# Substitutions in an antibody Fv against 5-hydroxyisourate hydrolase

Target, bacterial 5-hydroxyisourate hydrolase: MGRLTTHILDTSHGGPAQSVDVRLFAIGDARELVASATTNEDGRTPRPLLDGELMVTGTYELEFDVGAYFRERGVQLAEPAFLGTVVIRFSVTGGENYHVPLLVSPWSYSTYRGS

Starting Fv, numbered sequentially along each chain: VH: QVQLVQSGAEVKKPGASVKVSCKASGYTLTSSSINWMRQAPGQGLEWMGWIRPYNGDTTYADKFQGRVTFTLDTSISTAYMELSRLRSDDTAVYYCARRNFKIVASRGTLAIWGQGTLVTVSS VL: DVVMTQSPLSLPVTLGQPASISCRSSQSLDYNNVNILLHWYLQKPGQSPQLLIYLASNRASGVPDRFSGSGSGTDFTLKISRVEAEDVGVYYCMQEYESPKTFGQGTKLEIK

Modelled complex:
Amino acid sequence: MGRLTTHILDTSHGGPAQSVDVRLFAIGDARELVASATTNEDGRTPRPLLDGELMVTGTYELEFDVGAYFRERGVQLAEPAFLGTVVIRFSVTGGENYHVPLLVSPWSYSTYRGS
Amino acid sequence: QVQLVQSGAEVKKPGASVKVSCKASGYTLTSSSINWMRQAPGQGLEWMGWIRPYNGDTTYADKFQGRVTFTLDTSISTAYMELSRLRSDDTAVYYCARRNFKIVASRGTLAIWGQGTLVTVSS
Amino acid sequence: DVVMTQSPLSLPVTLGQPASISCRSSQSLDYNNVNILLHWYLQKPGQSPQLLIYLASNRASGVPDRFSGSGSGTDFTLKISRVEAEDVGVYYCMQEYESPKTFGQGTKLEIK
């Protein structure tokens, strides 16, 4: 067992953020893309970003394209947007479950290790 | 240099058990899963399962469920595969292998293999 | 289980000529829109398998550039642009998209 998941809540509208592009990078000697997904109507990726044997101990970065999301919803944003792509760097131990959600509005975000 | 060194060849009778060791050198065993494969004489490769050193989680191929057990002794950096109730068609070279993470942590695959252990089952 | 089918099973090649090996999977091996969980191994006579190509198209460390891999979805190809004597052995494709991990039947490459 061992999986990496995320969930995006749009705190400006109080609901899940659908259709947000998400990218996961492994951080080593280079920064390498290892998963991508687009959030579903529940604000989640359709499957874990990593699971099983591929859930390897290390440092990762998540990228969330929130600026594009807010623009698609009709939110007026500056150019460039204050939050275009949110980046979260974190570390995991293989074999453990990590849920790394994003709470986001056009002007702020937060993350935490969930369950 | 990372290496996996396996125990020597064994000859067993049907019904016996065999325990093959796989000792890691050049790194700690806890950094990667250990996979086990076998290869019958003149045949292709067959995956038997893996063990995760961090928490001891195991996955066994259905074919071997109930007959195979993977264990670890992290104090001596050694993984073990024990196969019970041996039959003549268990005659094979058994391999351990691990992922190589020098390329990229989550994108490597089984790149480091032990030298193989011949297990012969004959009456 | 994901079935891996290789062709040809026997591949005699003249030294210095190209070689091509096909591998087909019973389902797509595309993982999380980024990685293709298909790998190629060479087992030289009397040796353990050695990794040649990982994630369909990446050469492993120390593998000569005459080896290349391609393909996506269910159809994959390993190519050797100019076969050398040390290339003799059995070539396997392997998938790790789904448990159990499975190998193709092997392609025995020989110099004729």
């Amino acid at each position: 067992m061992g999986r990496l998941t995320t969930h995006i809540l749009d705190t400006s509208h109080g609901g899940p953020a659908q259709s947000v592009d998400v990218r996961l990078f492994a951080i080593g000697d280079a920064r390498e893309l290892v998963a991508s997904a687009t959030t579903n109507e529940d604000g989640r990726t359709p499957r874990p970003l990593l699971d099983g044997e591929l859930m390897v101990t290390g440092t990762y970065e998540l990228e969330f394209d929130v600026g594009a999301y807010f623009r698609e919803r009709g939110v007026q944003l500056a150019e460039p947007a204050f939050l275009g792509t949110v980046v979260i760097r974190f570390s995991v131990t293989g074999g453990e479950n990590y849920h790394v959600p994003l709470l986001v509005s056009p002007w702020s975000y937060s993350t935490y290790r969930g369950s | 240099q990372v290496q996996l060194v396996q125990s020597g060849a064994e000859v067993k009778k049907p019904g016996a058990s065999v325990k093959v060791s796989c000792k890691a050198s050049g790194y700690t065993l806890t950094s990667s899963s250990i996979n086990w494969m076998r290869q019958a004489p003149g045949q292709g490769l067959e995956w038997m399962g893996w063990i995760r050193p961090y928490n001891g989680d195991t996955t066994y191929a259905d074919k071997f469920q109930g007959r195979v057990t993977f264990t670890l002794d992290t104090s001596i950096s050694t993984a073990y595969m024990e196969l019970s109730r041996l039959r003549s068609d268990d005659t094979a070279v058994y391999y351990c292998a691990r992922r190589n993470f020098k390329i990229v942590a989550s994108r490597g695959t089984l790149a480091i293999w032990g030298q193989g252990t011949l297990v012969t089952v004959s009456s | 289980d994901v079935v891996m089918t290789q062709s040809p099973l026997s591949l005699p090649v003249t030294l210095g000529q190209p070689a091509s090996i096909s591998c087909r999977s019973s389902q797509s091996l595309d993982y999380n829109n980024v990685n293709i969980l298909l790998h190629w191994y060479l087992q030289k006579p009397g040796q353990s398998p050695q990794l040649l190509i990982y994630l369909a198209s990446n050469r492993a460390s120390g593998v000569p550039d005459r080896f290349s891999g391609s393909g996506s979805g269910t159809d994959f190809t390993l190519k050797i642009s100019r076969v050398e004597a040390e290339d003799v052995g059995v070539y396997y494709c392997m998938q790790e998209y789904e448990s159990p991990k499975t190998f193709g039947q092997g392609t025995k490459l020989e110099i004729k």

All structures and outcomes described here were predicted computationally, not verified by measurement.

## Step 1: heavy-chain Arg52Phe/Val104Arg

Arg52, in CDR-H2, hydrogen-bonded to the backbone of target Gly52 and Met55 and lay against Gly94 and Gly95. Val104, in CDR-H3, touched target Glu32. Variant Arg52Phe/Val104Arg was annotated as affinity-lowering in the prediction, so the starting design remained the baseline.

The variant could not be placed reliably on the target, leaving no contacts to interpret, and neither substitution could be blamed alone.

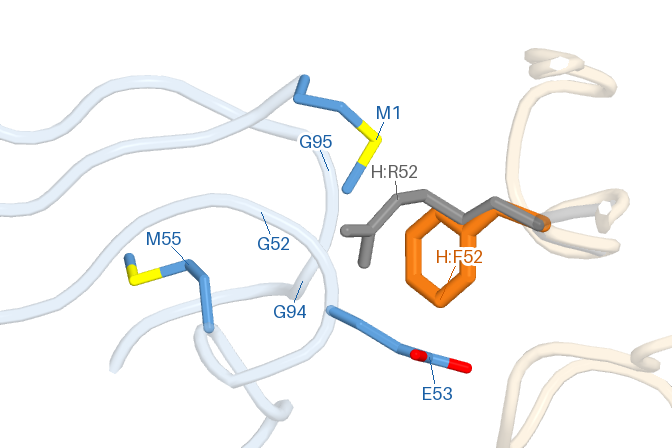
Heavy-chain Arg52Phe, with the old side chain in gray, the new in orange, and target residues including Gly52, Met55, Gly94 and Gly95 in blue. Only one of the repeated predictions is pictured each time, with dashes for its possible hydrogen bonds; the text follows the consensus of the predictions, so the two can differ.

## Step 2: light-chain Asn35Leu

Asn35, in CDR-L1, hydrogen-bonded to the backbone of target Val34. The call for Asn35Leu was that predicted binding went up, and the variant became the baseline.

Leucine gave up that bond and rested against target Leu54. Light-chain Tyr31 gained a hydrogen bond to the target's Pro48 backbone, and light-chain Tyr97 met target Arg47, while heavy-chain Arg52 and Arg107 lost some contacts. A nonpolar side chain may have better suited the hydrophobic surface around target Val34 and Leu54.

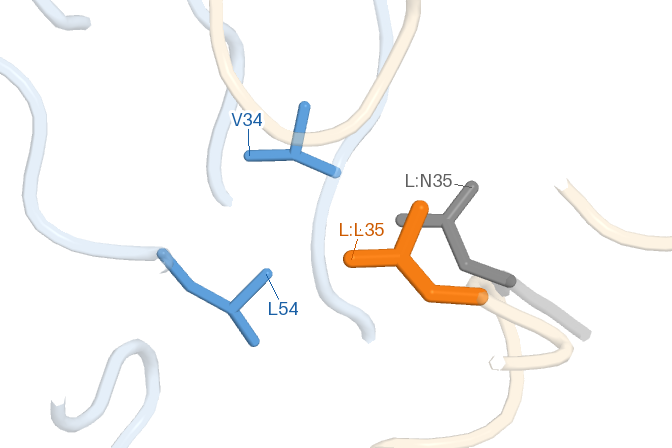
Light-chain Asn35Leu with target Val34 and Leu54.

## Step 3: heavy-chain Leu29Phe/Ser106Gly

Neither Leu29 in CDR-H1 nor Ser106 in CDR-H3 made lasting contact with the target. The computed verdict on Leu29Phe/Ser106Gly was beneficial, and both substitutions were carried forward.

Phe29 stayed off the interface, while Gly106 grazed target Leu54 and Val56. Its neighbors Ala105 and Arg107 gained packing against target Tyr60 and Glu32, respectively. Glycine may have let the loop settle closer, or phenylalanine may have supported CDR-H1 from within, but their effects were not separated.

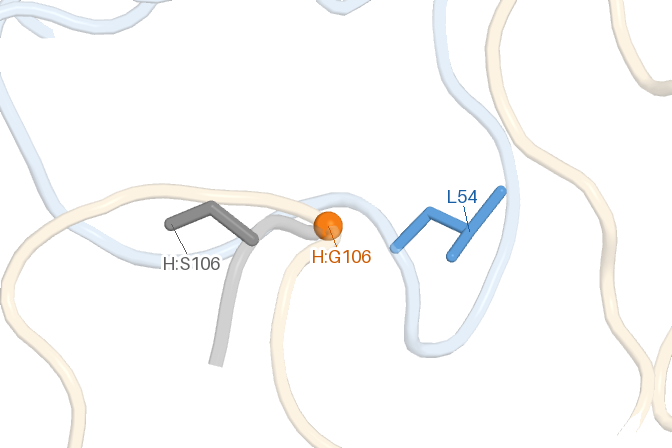
Heavy-chain Ser106Gly near target Leu54, with the old binder laid onto the new pose.

## Step 4: light-chain Val34Met

Light-chain Val34, in CDR-L1, sat against a target strand, touching Leu33, Val34, Ala35 and Ser36. The predicted outcome of Val34Met was a large loss of binding, and the baseline kept valine.

Methionine touched the same residues. Light-chain Asn32 lost its packing with target Arg47, and heavy-chain Phe101 reached target Val56. These shifts hardly explained so large a loss, but a long, flexible side chain may have fitted the strand less well than compact valine.

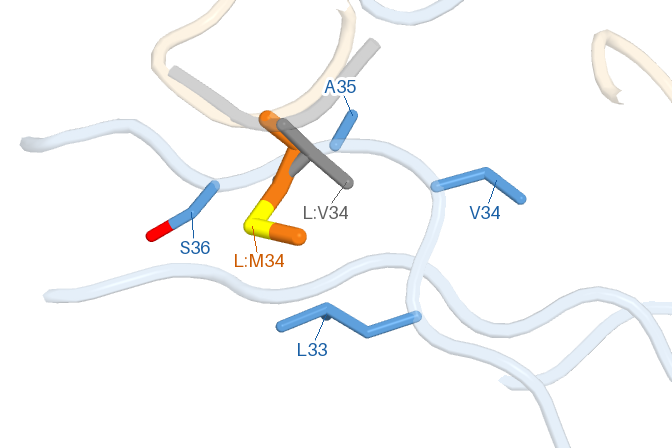
Light-chain Val34Met beside target Leu33 through Ser36.

## Step 5: heavy-chain Asn35Lys

Heavy-chain Asn35, in CDR-H1, hydrogen-bonded to Glu53 on a target loop. In the modelled complex, Asn35Lys was a strongly affinity-reducing change, and it was dropped.

Lysine formed a salt bridge with target Glu53, but light-chain Lys101 lost its own bridge to that residue, and heavy-chain Ser33 stopped packing against it. Heavy-chain Ala105 also left target Tyr60. The glutamate already had partners, so another long, positive side chain probably disrupted the arrangement around it.

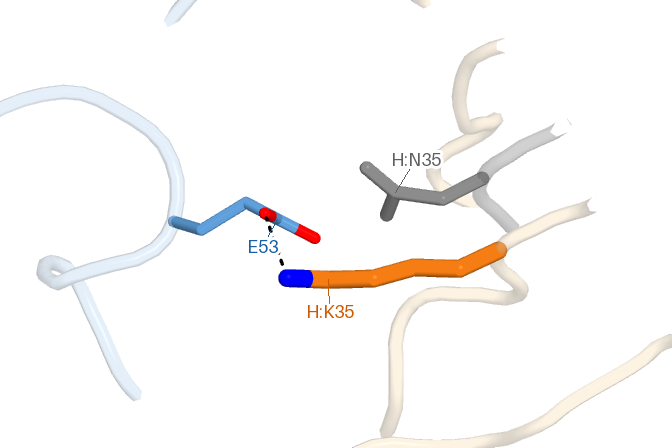
Heavy-chain Asn35Lys with target Glu53.

## Step 6: light-chain Tyr97Phe

Tyr97, in CDR-L3, lay against target Arg47 and hydrogen-bonded to it. Tyr97Phe was predicted to make little difference to binding, and the baseline stood.

Phenylalanine kept the packing but had no hydroxyl for the bond. That bond apparently added little, as often happens when water can satisfy the same groups.

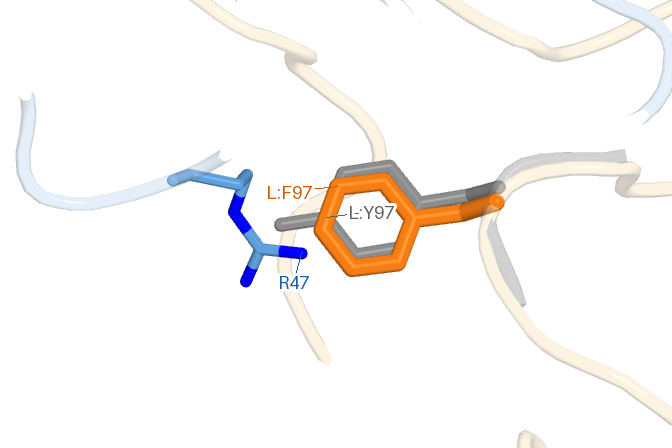
Light-chain Tyr97Phe with target Arg47.

## Step 7: heavy-chain Tyr54Val/light-chain Asn35Leu site, Leu35Val

Heavy-chain Tyr54, in CDR-H2, touched target Thr93 and hydrogen-bonded to target Glu96. Light-chain Leu35 by now rested against target Val34. Variant Tyr54Val/Leu35Val was annotated as sharply lowering predicted affinity and was set aside.

Val54 only brushed target Thr93 and Gly94, and Val35 had no stable contact. Among other shifts, heavy-chain Asn55 lost a bond to the target's Gly95 backbone, while heavy-chain Arg99 gained a salt bridge with target Glu53. Both valines may have been too short, though their shares of the loss were unknown.

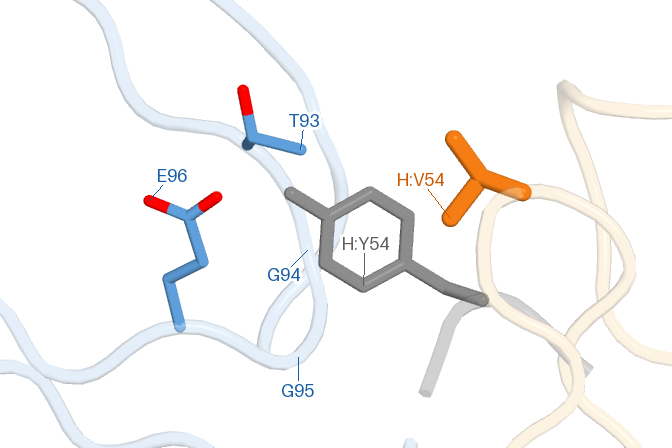
Heavy-chain Tyr54Val with target Thr93 through Glu96.

## Step 8: light-chain Asp30Leu

Asp30, in CDR-L1, had no consistent contact with the target. The call for Asp30Leu was that computed binding went up, and it joined the baseline.

Leucine made no consistent contact either, so the contacts did not explain the gain. Removing a negative charge might have helped a loop that approached acidic target residues such as Asp51.

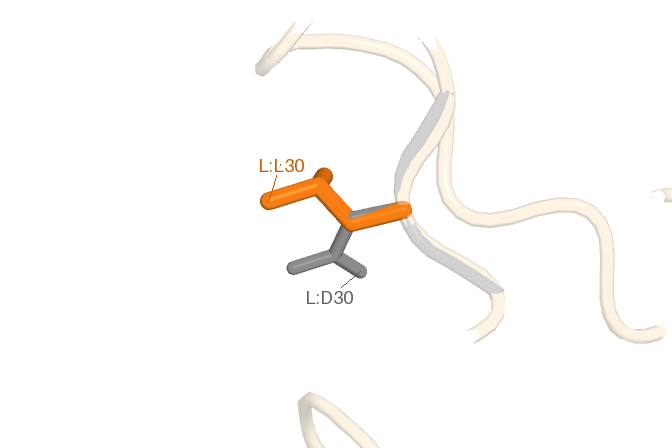
Light-chain Asp30Leu, with no target residue close enough to draw.

## Step 9: heavy-chain Ser33Asn/light-chain Val34Asn

Heavy-chain Ser33, in CDR-H1, touched and hydrogen-bonded to target Glu53, while light-chain Val34 covered target Leu33 through Ser36. The predicted verdict on Ser33Asn/Val34Asn was strongly detrimental, and neither was kept.

Heavy-chain Asn33 preserved both interactions with Glu53. Light-chain Asn34 bonded to the target's Leu33 backbone but lost target Ala35 and Ser36. A polar amide was plausibly a poor replacement for valine's packing, although crowding beside Glu53 could also have contributed.

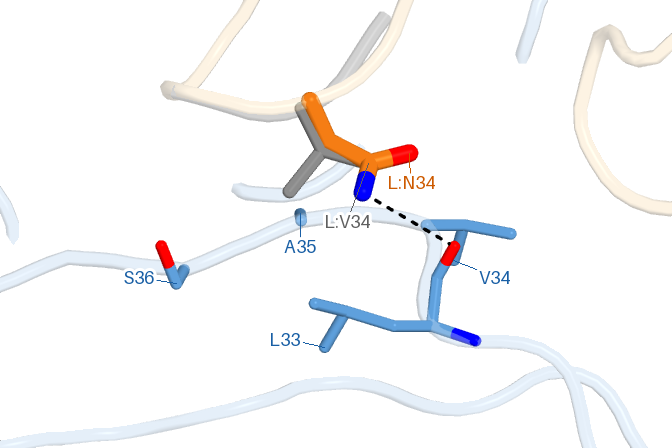
Light-chain Val34Asn beside target Leu33 through Ser36.

## Step 10: light-chain Val34Phe

This step put an aromatic ring in place of the valine lying along target Leu33 through Ser36. The modelled outcome of Val34Phe was a large loss of binding, so valine stayed.

Despite its size, phenylalanine touched only target Leu33 and Val34. Light-chain Asn32 lost its packing with target Arg47, and light-chain Asn33 its bond to the target's Ser36 backbone. Together with the methionine result, this suggested that shape mattered here and hydrophobicity alone was insufficient.

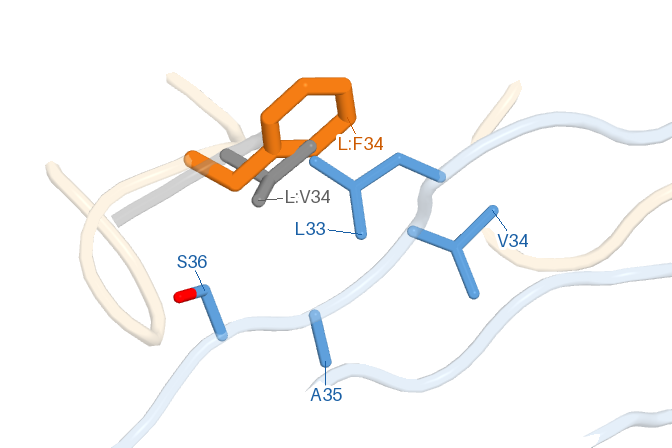
Light-chain Val34Phe beside target Leu33 through Ser36.

## Step 11: heavy-chain Arg107Met

Arg107, in CDR-H3, formed a salt bridge with target Glu32. In the predicted complex, Arg107Met was an essentially affinity-neutral change, and it was not adopted.

Methionine lay against target Leu54 instead, and heavy-chain Ala105 lost contact with target Tyr60. Either the new packing offset the losses or the salt bridge had been worth little.

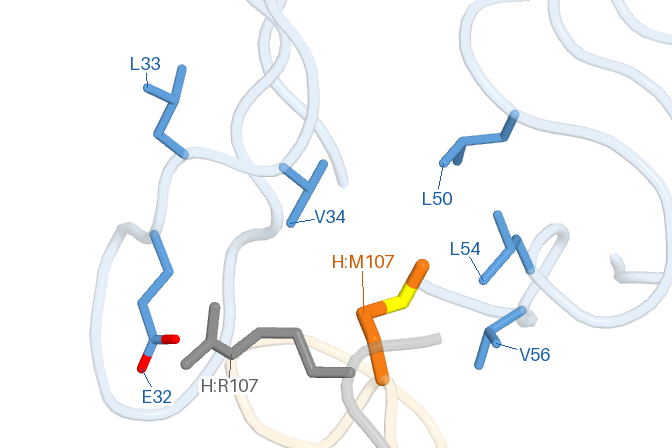
Heavy-chain Arg107Met with target residues including Glu32, Val34 and Leu54.

## Step 12: heavy-chain Arg52Tyr/Ala105Ser

Arg52 bonded to the target's Gly52 backbone and lay across Gly94 and Gly95. Ala105, in CDR-H3, touched target Val34 and Tyr60. By the prediction, Arg52Tyr/Ala105Ser probably made no real difference to binding, and the baseline was unchanged.

Tyrosine still covered target Gly94 and Gly95 and bonded to the Gly94 backbone, while serine only skimmed target Ala26 and Val34. Glycines leave their backbone exposed, and a tyrosine ring could plausibly lie on it much as arginine's flat end had.

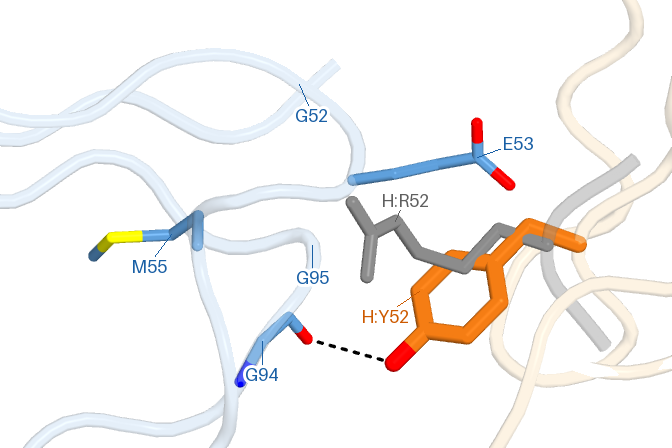
Heavy-chain Arg52Tyr with target residues including Gly52, Gly94 and Gly95.

## Step 13: heavy-chain Arg52Tyr/Arg107Gln

This pair replaced both Arg52, which contacted target Gly52, Gly94 and Gly95, and Arg107, which paired with target Glu32. Variant Arg52Tyr/Arg107Gln was annotated as roughly preserving predicted affinity, and the baseline kept both arginines.

Tyrosine packed against target Gly94 and Gly95 without a hydrogen bond, and glutamine found no regular partner. Heavy-chain Trp50 and Arg99 gained hydrogen bonds to target Glu53, while heavy-chain Val104 and Ala105 lost packing. As in step 11, the Glu32 salt bridge appeared dispensable.

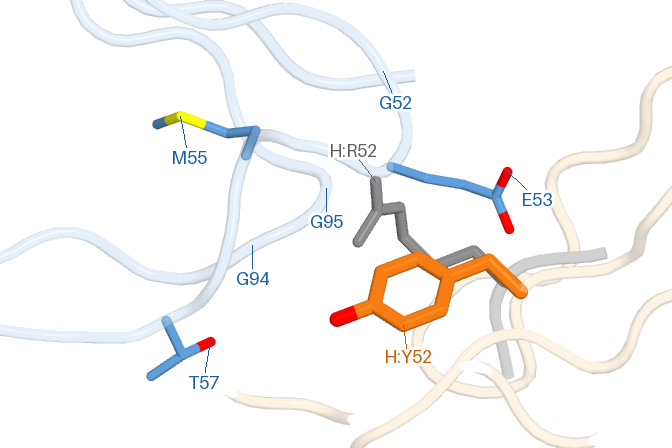
Heavy-chain Arg52Tyr with target residues including Glu53, Thr57, Gly94 and Gly95.

## Step 14: light-chain Tyr31Leu

Tyr31, in CDR-L1, touched target Arg47 and Leu54 and bonded to the Pro48 backbone. The call for Tyr31Leu was that expected binding stayed about flat, and tyrosine was retained.

Leucine kept only the Arg47 contact, while heavy-chain Val104 gained one with target Glu32. Tyrosine's additional interactions therefore seemed to offer little net benefit.

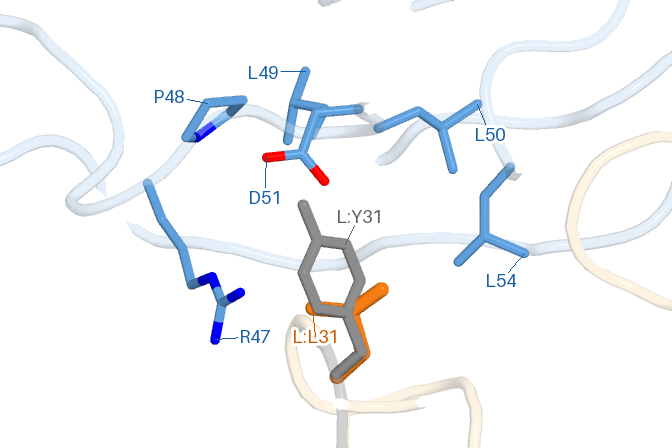
Light-chain Tyr31Leu with target Arg47 through Asp51 and Leu54.

## Step 15: light-chain Asn32Ser

Asn32, in CDR-L1, touched target Ala35 and Arg47, paired backbone to backbone with Ser36, and hydrogen-bonded to the backbone of Pro48 and Leu49. The computed verdict on Asn32Ser was detrimental, and the baseline kept asparagine.

Serine held on to target Ala35, Ser36 and Leu49 but lost Arg47 and Pro48, while light-chain Tyr31 gained a bond to the target's Asp51 backbone. The shorter side chain probably bridged the target's strand and loop less completely.

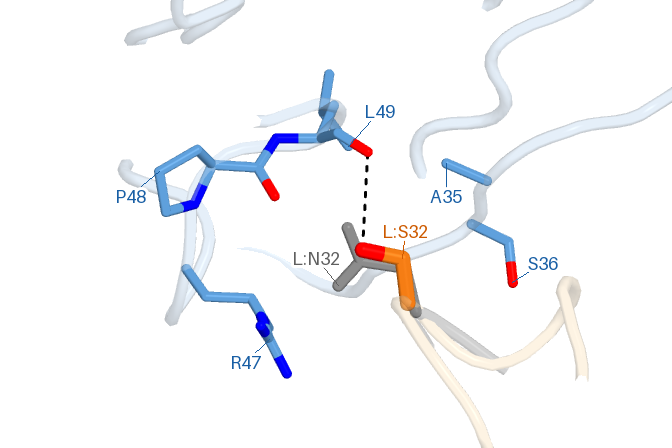
Light-chain Asn32Ser with target Ala35, Ser36, Arg47, Pro48 and Leu49.

## Heavy-chain Leu29Phe/Ser106Gly with light-chain Asp30Leu/Asn35Leu

The best design combined the substitutions from steps 2, 3 and 8. It was predicted to bind far better than the starting Fv, with a confidently modelled interface.

Final Fv: VH: QVQLVQSGAEVKKPGASVKVSCKASGYTFTSSSINWMRQAPGQGLEWMGWIRPYNGDTTYADKFQGRVTFTLDTSISTAYMELSRLRSDDTAVYYCARRNFKIVAGRGTLAIWGQGTLVTVSS VL: DVVMTQSPLSLPVTLGQPASISCRSSQSLLYNNVLILLHWYLQKPGQSPQLLIYLASNRASGVPDRFSGSGSGTDFTLKISRVEAEDVGVYYCMQEYESPKTFGQGTKLEIK

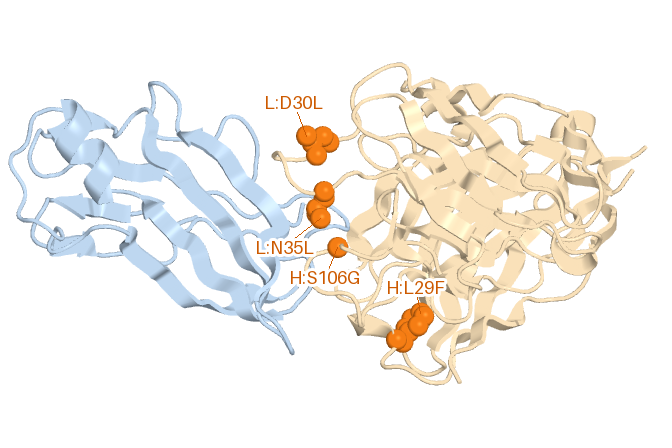
The final complex, with the target in pale blue, the binder in pale orange and the side chains that differ from the start as orange spheres.

## What the predictions favored against this target

Along the target strand from Leu33 to Ser36, the predictions favored compact, nonpolar valine at light-chain position 34. They also favored asparagine at light-chain 32, linking that strand to the target's Arg47 to Leu49 loop, and leucine at light-chain 30 and 35.

Target Glu53 was held by small, polar heavy-chain Ser33 and Asn35, packing from heavy-chain Trp50 and Arg99, and a salt bridge from light-chain Lys101. Heavy-chain Tyr54 supplied the reach and hydrogen bonding for target Thr93 and Glu96, though it was never changed alone. Heavy-chain Phe29 and Gly106 were favored as a pair.

There was latitude at heavy-chain 107 and light-chain 31 and 97, and heavy-chain 52 accepted tyrosine in paired substitutions. The predictions argued against methionine or phenylalanine at light-chain 34, lysine at heavy-chain 35 and serine at light-chain 32, as well as the pairs in steps 1, 7 and 9. Overall, they favored preserving the close fit at the target's strand and at Glu53 over adding bulk or charge there.